# Reading a nanobody interface with an Xre family antitoxin

The target is the Xre family antitoxin component of a toxin-antitoxin system from Bacillota.

Target sequence: MTDEYLLNNKIKDSGYRLGYLAGKLNLSRAGLYNKINGKTEFLASEIQALSDILKLDGKEREEIFFNKKVDKLSTN

Starting nanobody, numbered sequentially rather than by an antibody scheme: QLQLVESGGGLVQAGGSLRLSCTASGSFNFMGWFRQGPGKEREFVAVINLVIGRTYYVDSVKGRFTISRDNAKNTLYLQMNSLKSEDTAVYYCAAMQIGDEVEYYWGKGTRVTVSS

Modelled complex:
Amino acid sequence: MTDEYLLNNKIKDSGYRLGYLAGKLNLSRAGLYNKINGKTEFLASEIQALSDILKLDGKEREEIFFNKKVDKLSTN
Amino acid sequence: QLQLVESGGGLVQAGGSLRLSCTASGSFNFMGWFRQGPGKEREFVAVINLVIGRTYYVDSVKGRFTISRDNAKNTLYLQMNSLKSEDTAVYYCAAMQIGDEVEYYWGKGTRVTVSS
């Protein structure tokens, strides 16, 4: 389960534009937009590429992409 | 011009309730509340994903605070129940807009004081 709020915070902090990220992930801008808004899930390859591009450490990647507590009322 | 205007702050006794409002002049992907207590850094309180309806809360307010949105009025609410002196802070409405970049917008804040 992706914590899309934390992910978008990381994207903001990175300064990268969405078009650039979409290209790096081999996605259309609309495809990436849907994923970062939580409408669709990321593929494993996309998670790895985003983690590399955003320079996420193992803890951050786990919190963002594998957070089992996002389902209900959890916060960061 | 994108604007966020908070209201509803004030003085309340511990155990009491307040409802904060934030009126927005634009469309956003996320909206939420942050707070800054005396001598502290601004901290996250609650956020709602306006695209899918998912909500997030800091642990210290779970079960006491509820974030919600009035679909018709473009207004965000924070219902704060069972208030504690630790909740004393300036509360800020915030919004995230996702376009070519991720952009944040902030209101000016509304003061909440919880007396014991």

Every structure and every shift in binding described here comes from computation, not from measurement.

## The binder's CDR2 and CDR3 loops

What does R54Q/I98W do to binding? Predicted binding suffers badly. In the starting binder, Arg54 forms a salt bridge with target Glu4, and Ile98 rests against target Tyr33 and Ile36. The variant cannot be placed reliably, so its contacts are unknown. Lost charge or tryptophan's bulk could be responsible. The start remains the parent sequence, the best design so far, on which each round builds.

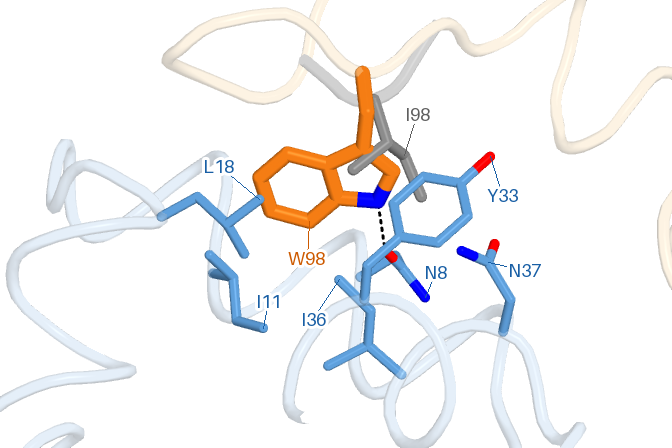
I98W near target Tyr33 and Ile36, with the old side chain gray, the new one orange and target residues blue. Only one of the repeated predictions is pictured each time, with dashes for its possible hydrogen bonds; the discussion ignores those that don't recur across predictions.

Is I52N an upgrade? No, it is a predicted downgrade. The binder's Ile52 lies against target Gly38, which asparagine only grazes, and binder Asn49 loses its hydrogen bond to target Glu4. A nonpolar side chain seems to cover this spot better.

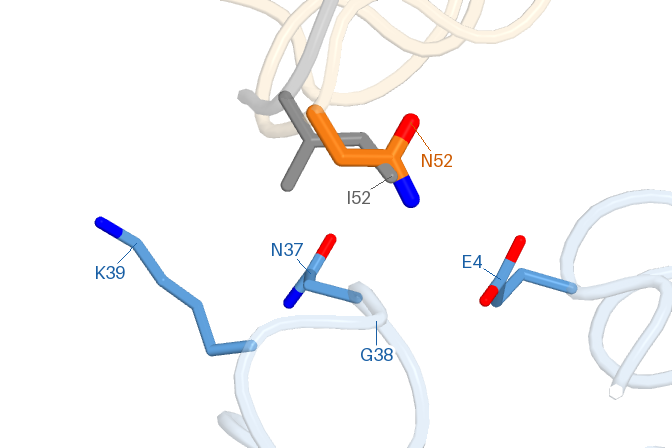
I52N beside target Glu4, Asn37 and Gly38.

True or false: T55L/D100P costs the binder some binding? False; predicted binding is retained. Binder position 55 hardly reaches the target either way. Position 100 bonds to target Leu18 backbone to backbone, and proline preserves that link. A tie leaves the parent sequence unchanged.

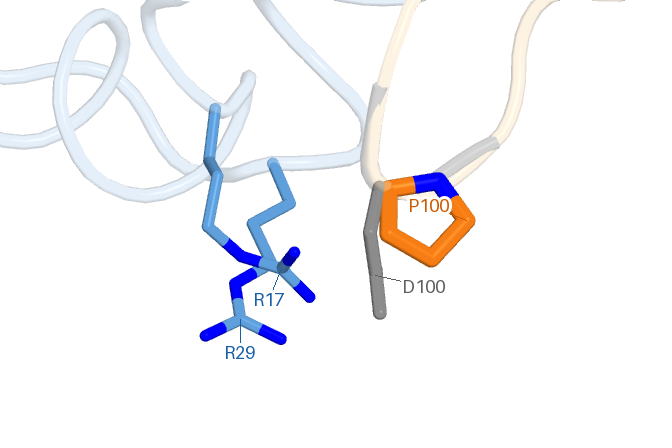
D100P near target Arg17 and Arg29.

Does Y104W bind less well than the parent sequence? No, about as well in the model. Tryptophan keeps tyrosine's hydrogen bond to target Asn9 and leans on target Tyr5 instead of Lys12, apparently an even trade.

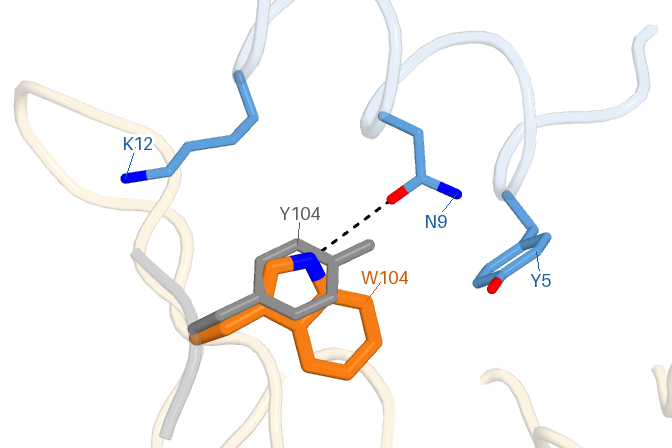
Y104W among target Tyr5, Asn9 and Lys12.

Should D100A/V102N be considered a downgrade? Yes, a large one is predicted. Alanine loses the backbone bond to target Leu18. Asparagine still touches target Lys12 but gives up valine's backbone bond to it and its contact with target Ile11. A polar amide probably suits that hydrophobic neighbour poorly, though either mutation could be to blame.

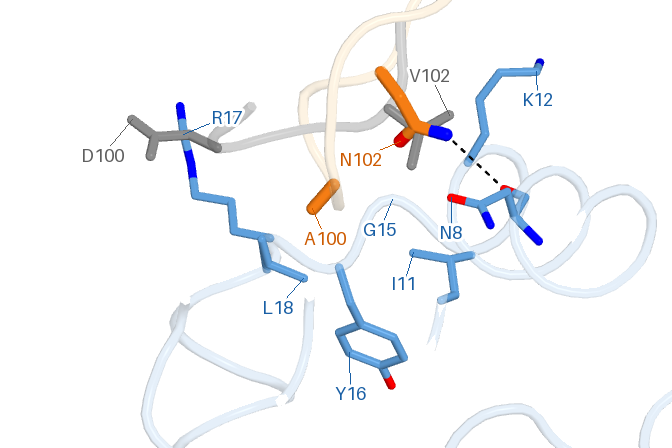
D100A/V102N with target Ile11, Lys12, Arg17 and Leu18.

## Around the target's Asp3, Tyr5 and Asn37

How does Y56R affect binding? Predicted binding improves, and the mutation joins the parent sequence. Tyrosine hydrogen-bonds to target Glu4 and touches target Tyr5 and Val70, whereas arginine forms a salt bridge with target Asp3. Binder Gly99 also gains a backbone bond to target Arg29. Opposite charges attract, but this round alone cannot establish that as the cause.

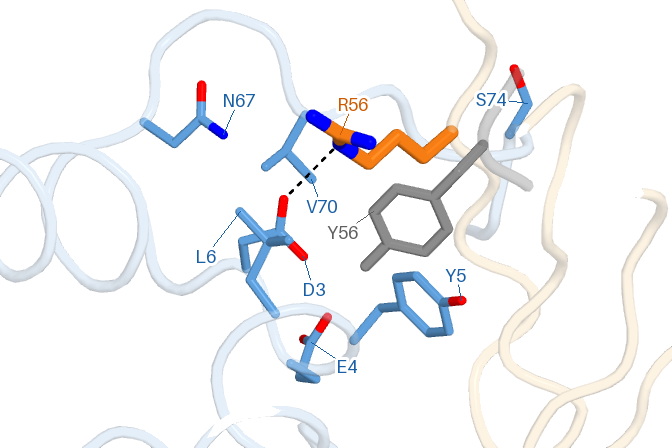
Y56R near target Asp3, Glu4, Tyr5 and Val70.

Is M96Y an upgrade? No, the model makes it a severe downgrade. The binder's Met96 fits against target Tyr5 and Asn8. Tyrosine adds a hydrogen bond to the first but loses the second, suggesting that a rigid ring fits less well than a flexible chain.

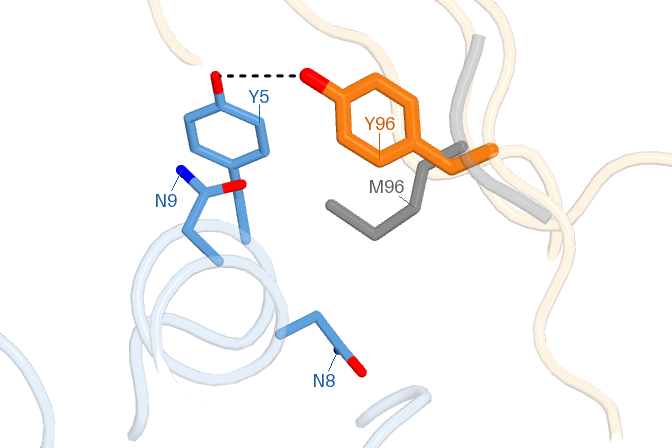
M96Y beside target Tyr5, Asn8 and Asn9.

True or false: V51I weakens binding? False; binding is expected to hold steady. Both side chains rest on target Asn37 and Lys39, so the extra carbon seems to add little, and valine stays.

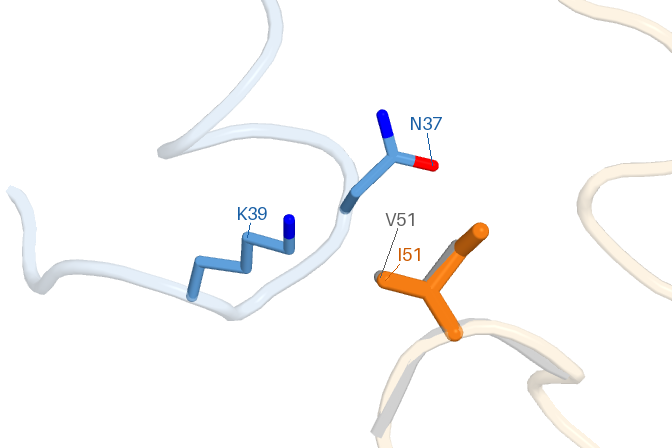
V51I against target Asn37 and Lys39.

## Charged patches on the target

Does Q97V/E101R bind less well than the parent sequence? No, it is predicted to bind better, and both mutations are kept. Binder position 97 has no lasting target contact before or after. At 101, arginine gives up glutamate's salt bridge with target Arg17 and sits near that like charge, but hydrogen-bonds to the backbone of target Gly15. That bond may outweigh the repulsion, or valine may help shape the loop; the two cannot be separated here.

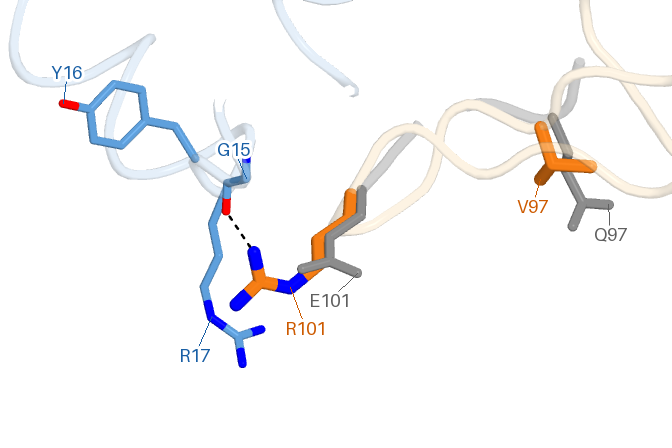
Q97V/E101R with target Gly15, Tyr16 and Arg17.

Should we count R54V as a downgrade? Yes, predicted binding falls. The binder's Arg54 pairs with target Glu4 and touches target Val70, while valine makes no stable contact. Reach and charge probably both matter.

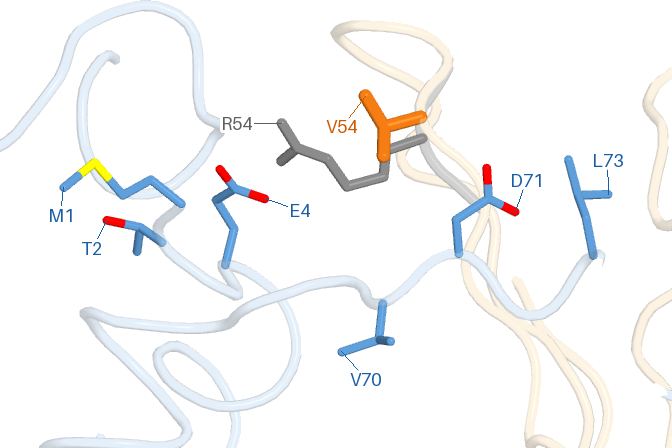
R54V near target Glu4 and Val70.

What is the effect of N49Y? Modelled binding suffers. The binder's Asn49 hydrogen-bonds to target Glu4 and the backbone of target Asn37. Tyrosine instead bonds to target Asp3 and lies against Glu4 and Tyr5, while binder Arg54 loses its packing against Glu4. The ring may crowd a site suited to a small polar group.

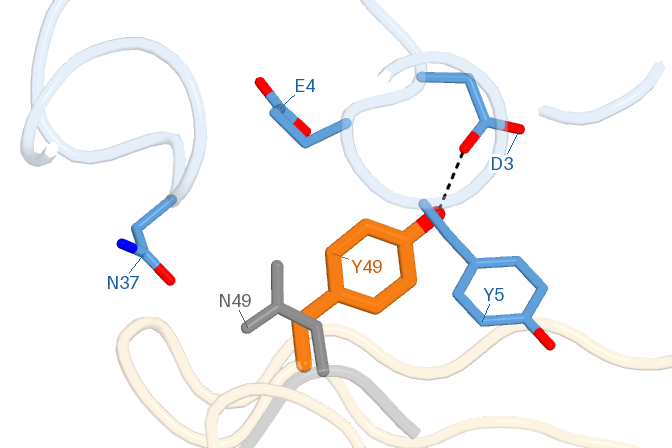
N49Y among target Asp3, Glu4, Tyr5 and Asn37.

Is G99Q an upgrade? No, the prediction is more of a sidegrade, and glycine stays. Both residues bond to target Arg29 through their backbone, which may explain why a side chain adds little.

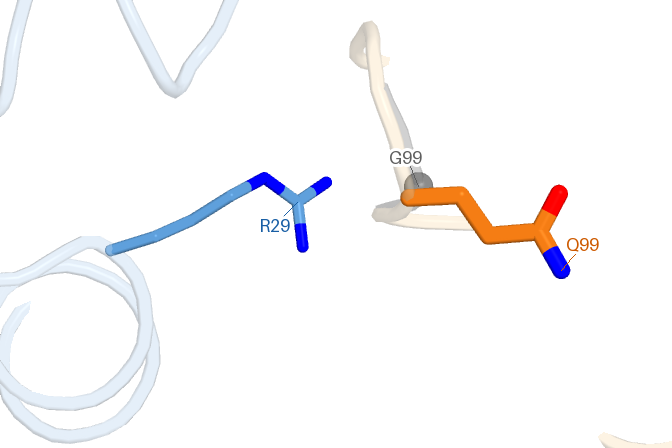
G99Q beside target Arg29.

True or false: reversing a charge with R56E costs binding? False; predicted binding is about the same, although the salt bridge with target Asp3 becomes a meeting of like charges. A new bond from binder Arg54 to the backbone of target Thr2 may compensate. Arginine stays, but its salt bridge looks insufficient to explain the earlier gain over tyrosine.

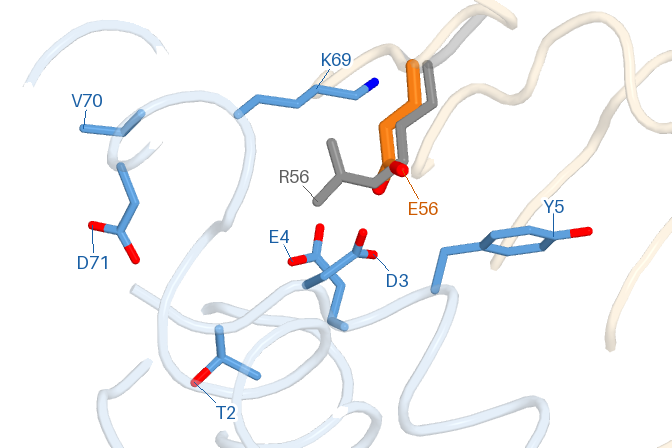
R56E near target Thr2, Asp3 and Glu4.

## Along the target's first helix

Does Y104S bind less well than the parent sequence? No, it is computed to bind better and is carried forward. Serine drops tyrosine's hydrogen bonds to target Tyr5 and Asn9 but still touches Lys12. Binder Phe34 now meets target Tyr5, and binder Met96 reaches target Asn9, while some other contacts lapse. A smaller residue may let the helix settle differently, though the contacts give no clear explanation.

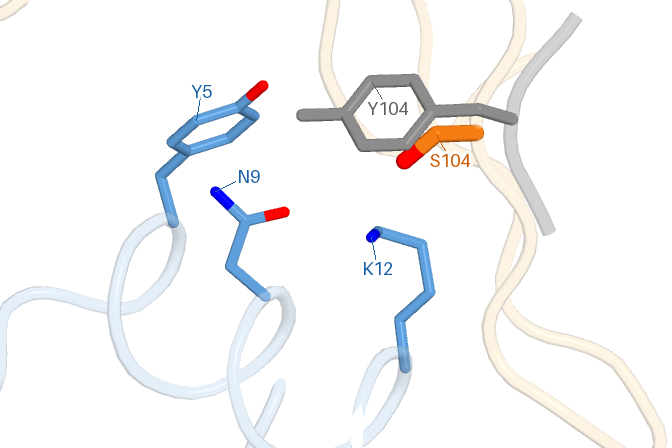
Y104S with target Tyr5, Asn9 and Lys12.

Should F30R be considered a downgrade? Yes, a steep one in the prediction. The binder's Phe30 lies against target Glu4 and Tyr5. Arginine bonds to their backbones and to target Asn9, but binder Phe34 and Met96 both lose touch with Tyr5. The new hydrogen bonds apparently cannot replace this nonpolar cluster.

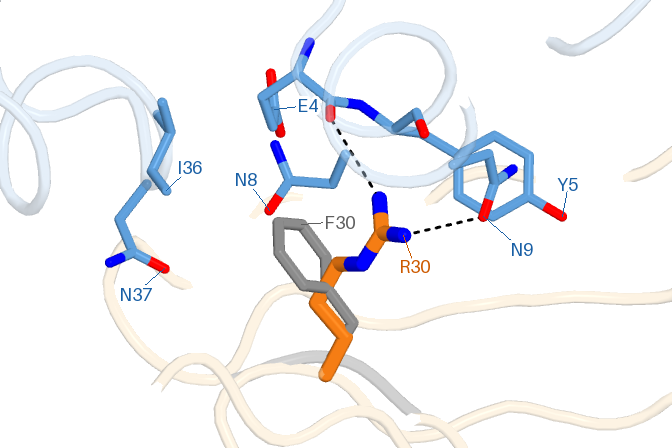
F30R among target Glu4, Tyr5 and Asn9.

How does F30D affect binding? Predicted binding suffers. Aspartate still touches target Tyr5 and bonds to target Asn8, but loses phenylalanine's contact with Glu4. Since both charges fare worse, the position seems to favor an uncharged ring.

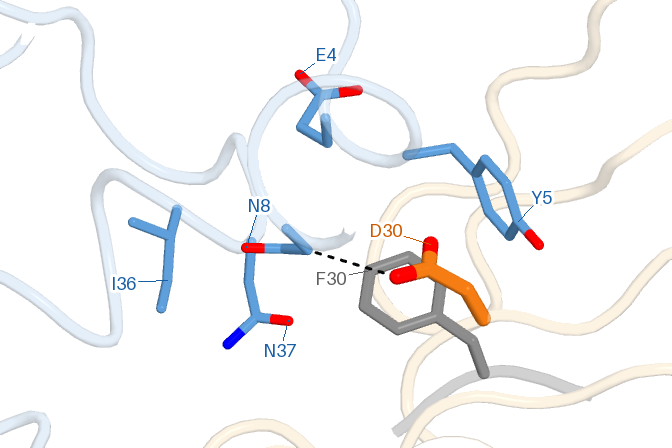
F30D near target Glu4, Tyr5 and Asn8.

Is R56Y/M96R an upgrade? No, it is a modelled downgrade. Tyrosine trades the salt bridge with target Asp3 for packing along Asp3 to Tyr5 and a hydrogen bond to Glu4. Arginine replaces methionine's packing against target Tyr5, Asn8 and Asn9 with a hydrogen bond to Asn9. Earlier rounds cast suspicion on both mutations.

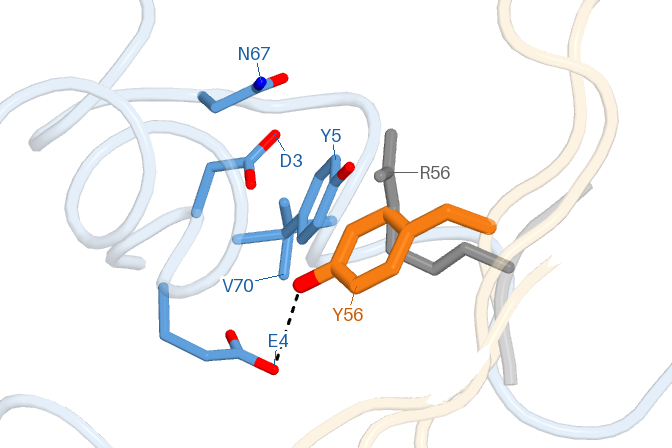
R56Y beside target Asp3, Glu4 and Tyr5.

## The whole interface

The best design carries Y56R/Q97V/E101R/Y104S and is predicted to bind far better than the start.

Its sequence: QLQLVESGGGLVQAGGSLRLSCTASGSFNFMGWFRQGPGKEREFVAVINLVIGRTRYVDSVKGRFTISRDNAKNTLYLQMNSLKSEDTAVYYCAAMVIGDRVESYWGKGTRVTVSS

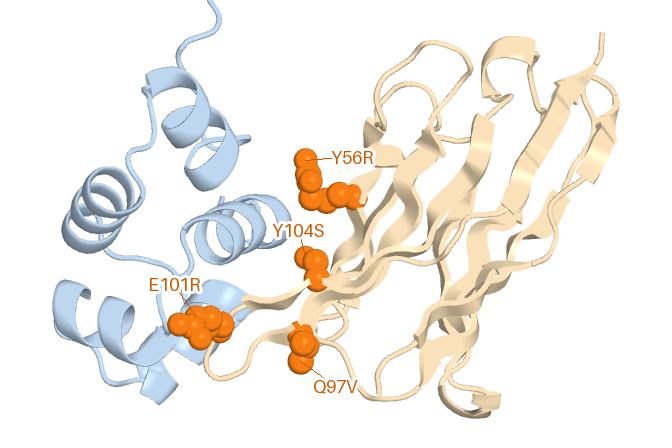
The final complex, with the target pale blue, the binder pale orange and side chains that differ from the start as orange spheres.

The predictions favor a nonpolar surface around target Tyr5, built from the binder's aromatic Phe30 and flexible Met96 with Phe34 and Val47. Aliphatic side chains at binder positions 51, 52, 98 and 102 extend the packing toward target Ile11 and the stretch from Tyr33 to Lys39, though 98 and 102 are only mutated alongside other positions. The favored polar contacts come from a small amide at binder position 49, facing target Asn37, and a long, positive side chain at 54, facing target Glu4.

Elsewhere on the binder, the predictions prefer serine to an aromatic at 104, accept arginine or glutamate at 56, and favor Val97 with Arg101 as a pair. Positions 99 and 100 tolerate the substitutions that preserve their backbone bonds. The changes to avoid are charge at 30, tyrosine at 49 or 96, a polar amide at 52 and a short side chain at 54. On this target, a new hydrogen bond is seldom predicted to repay the loss of well-fitted nonpolar packing.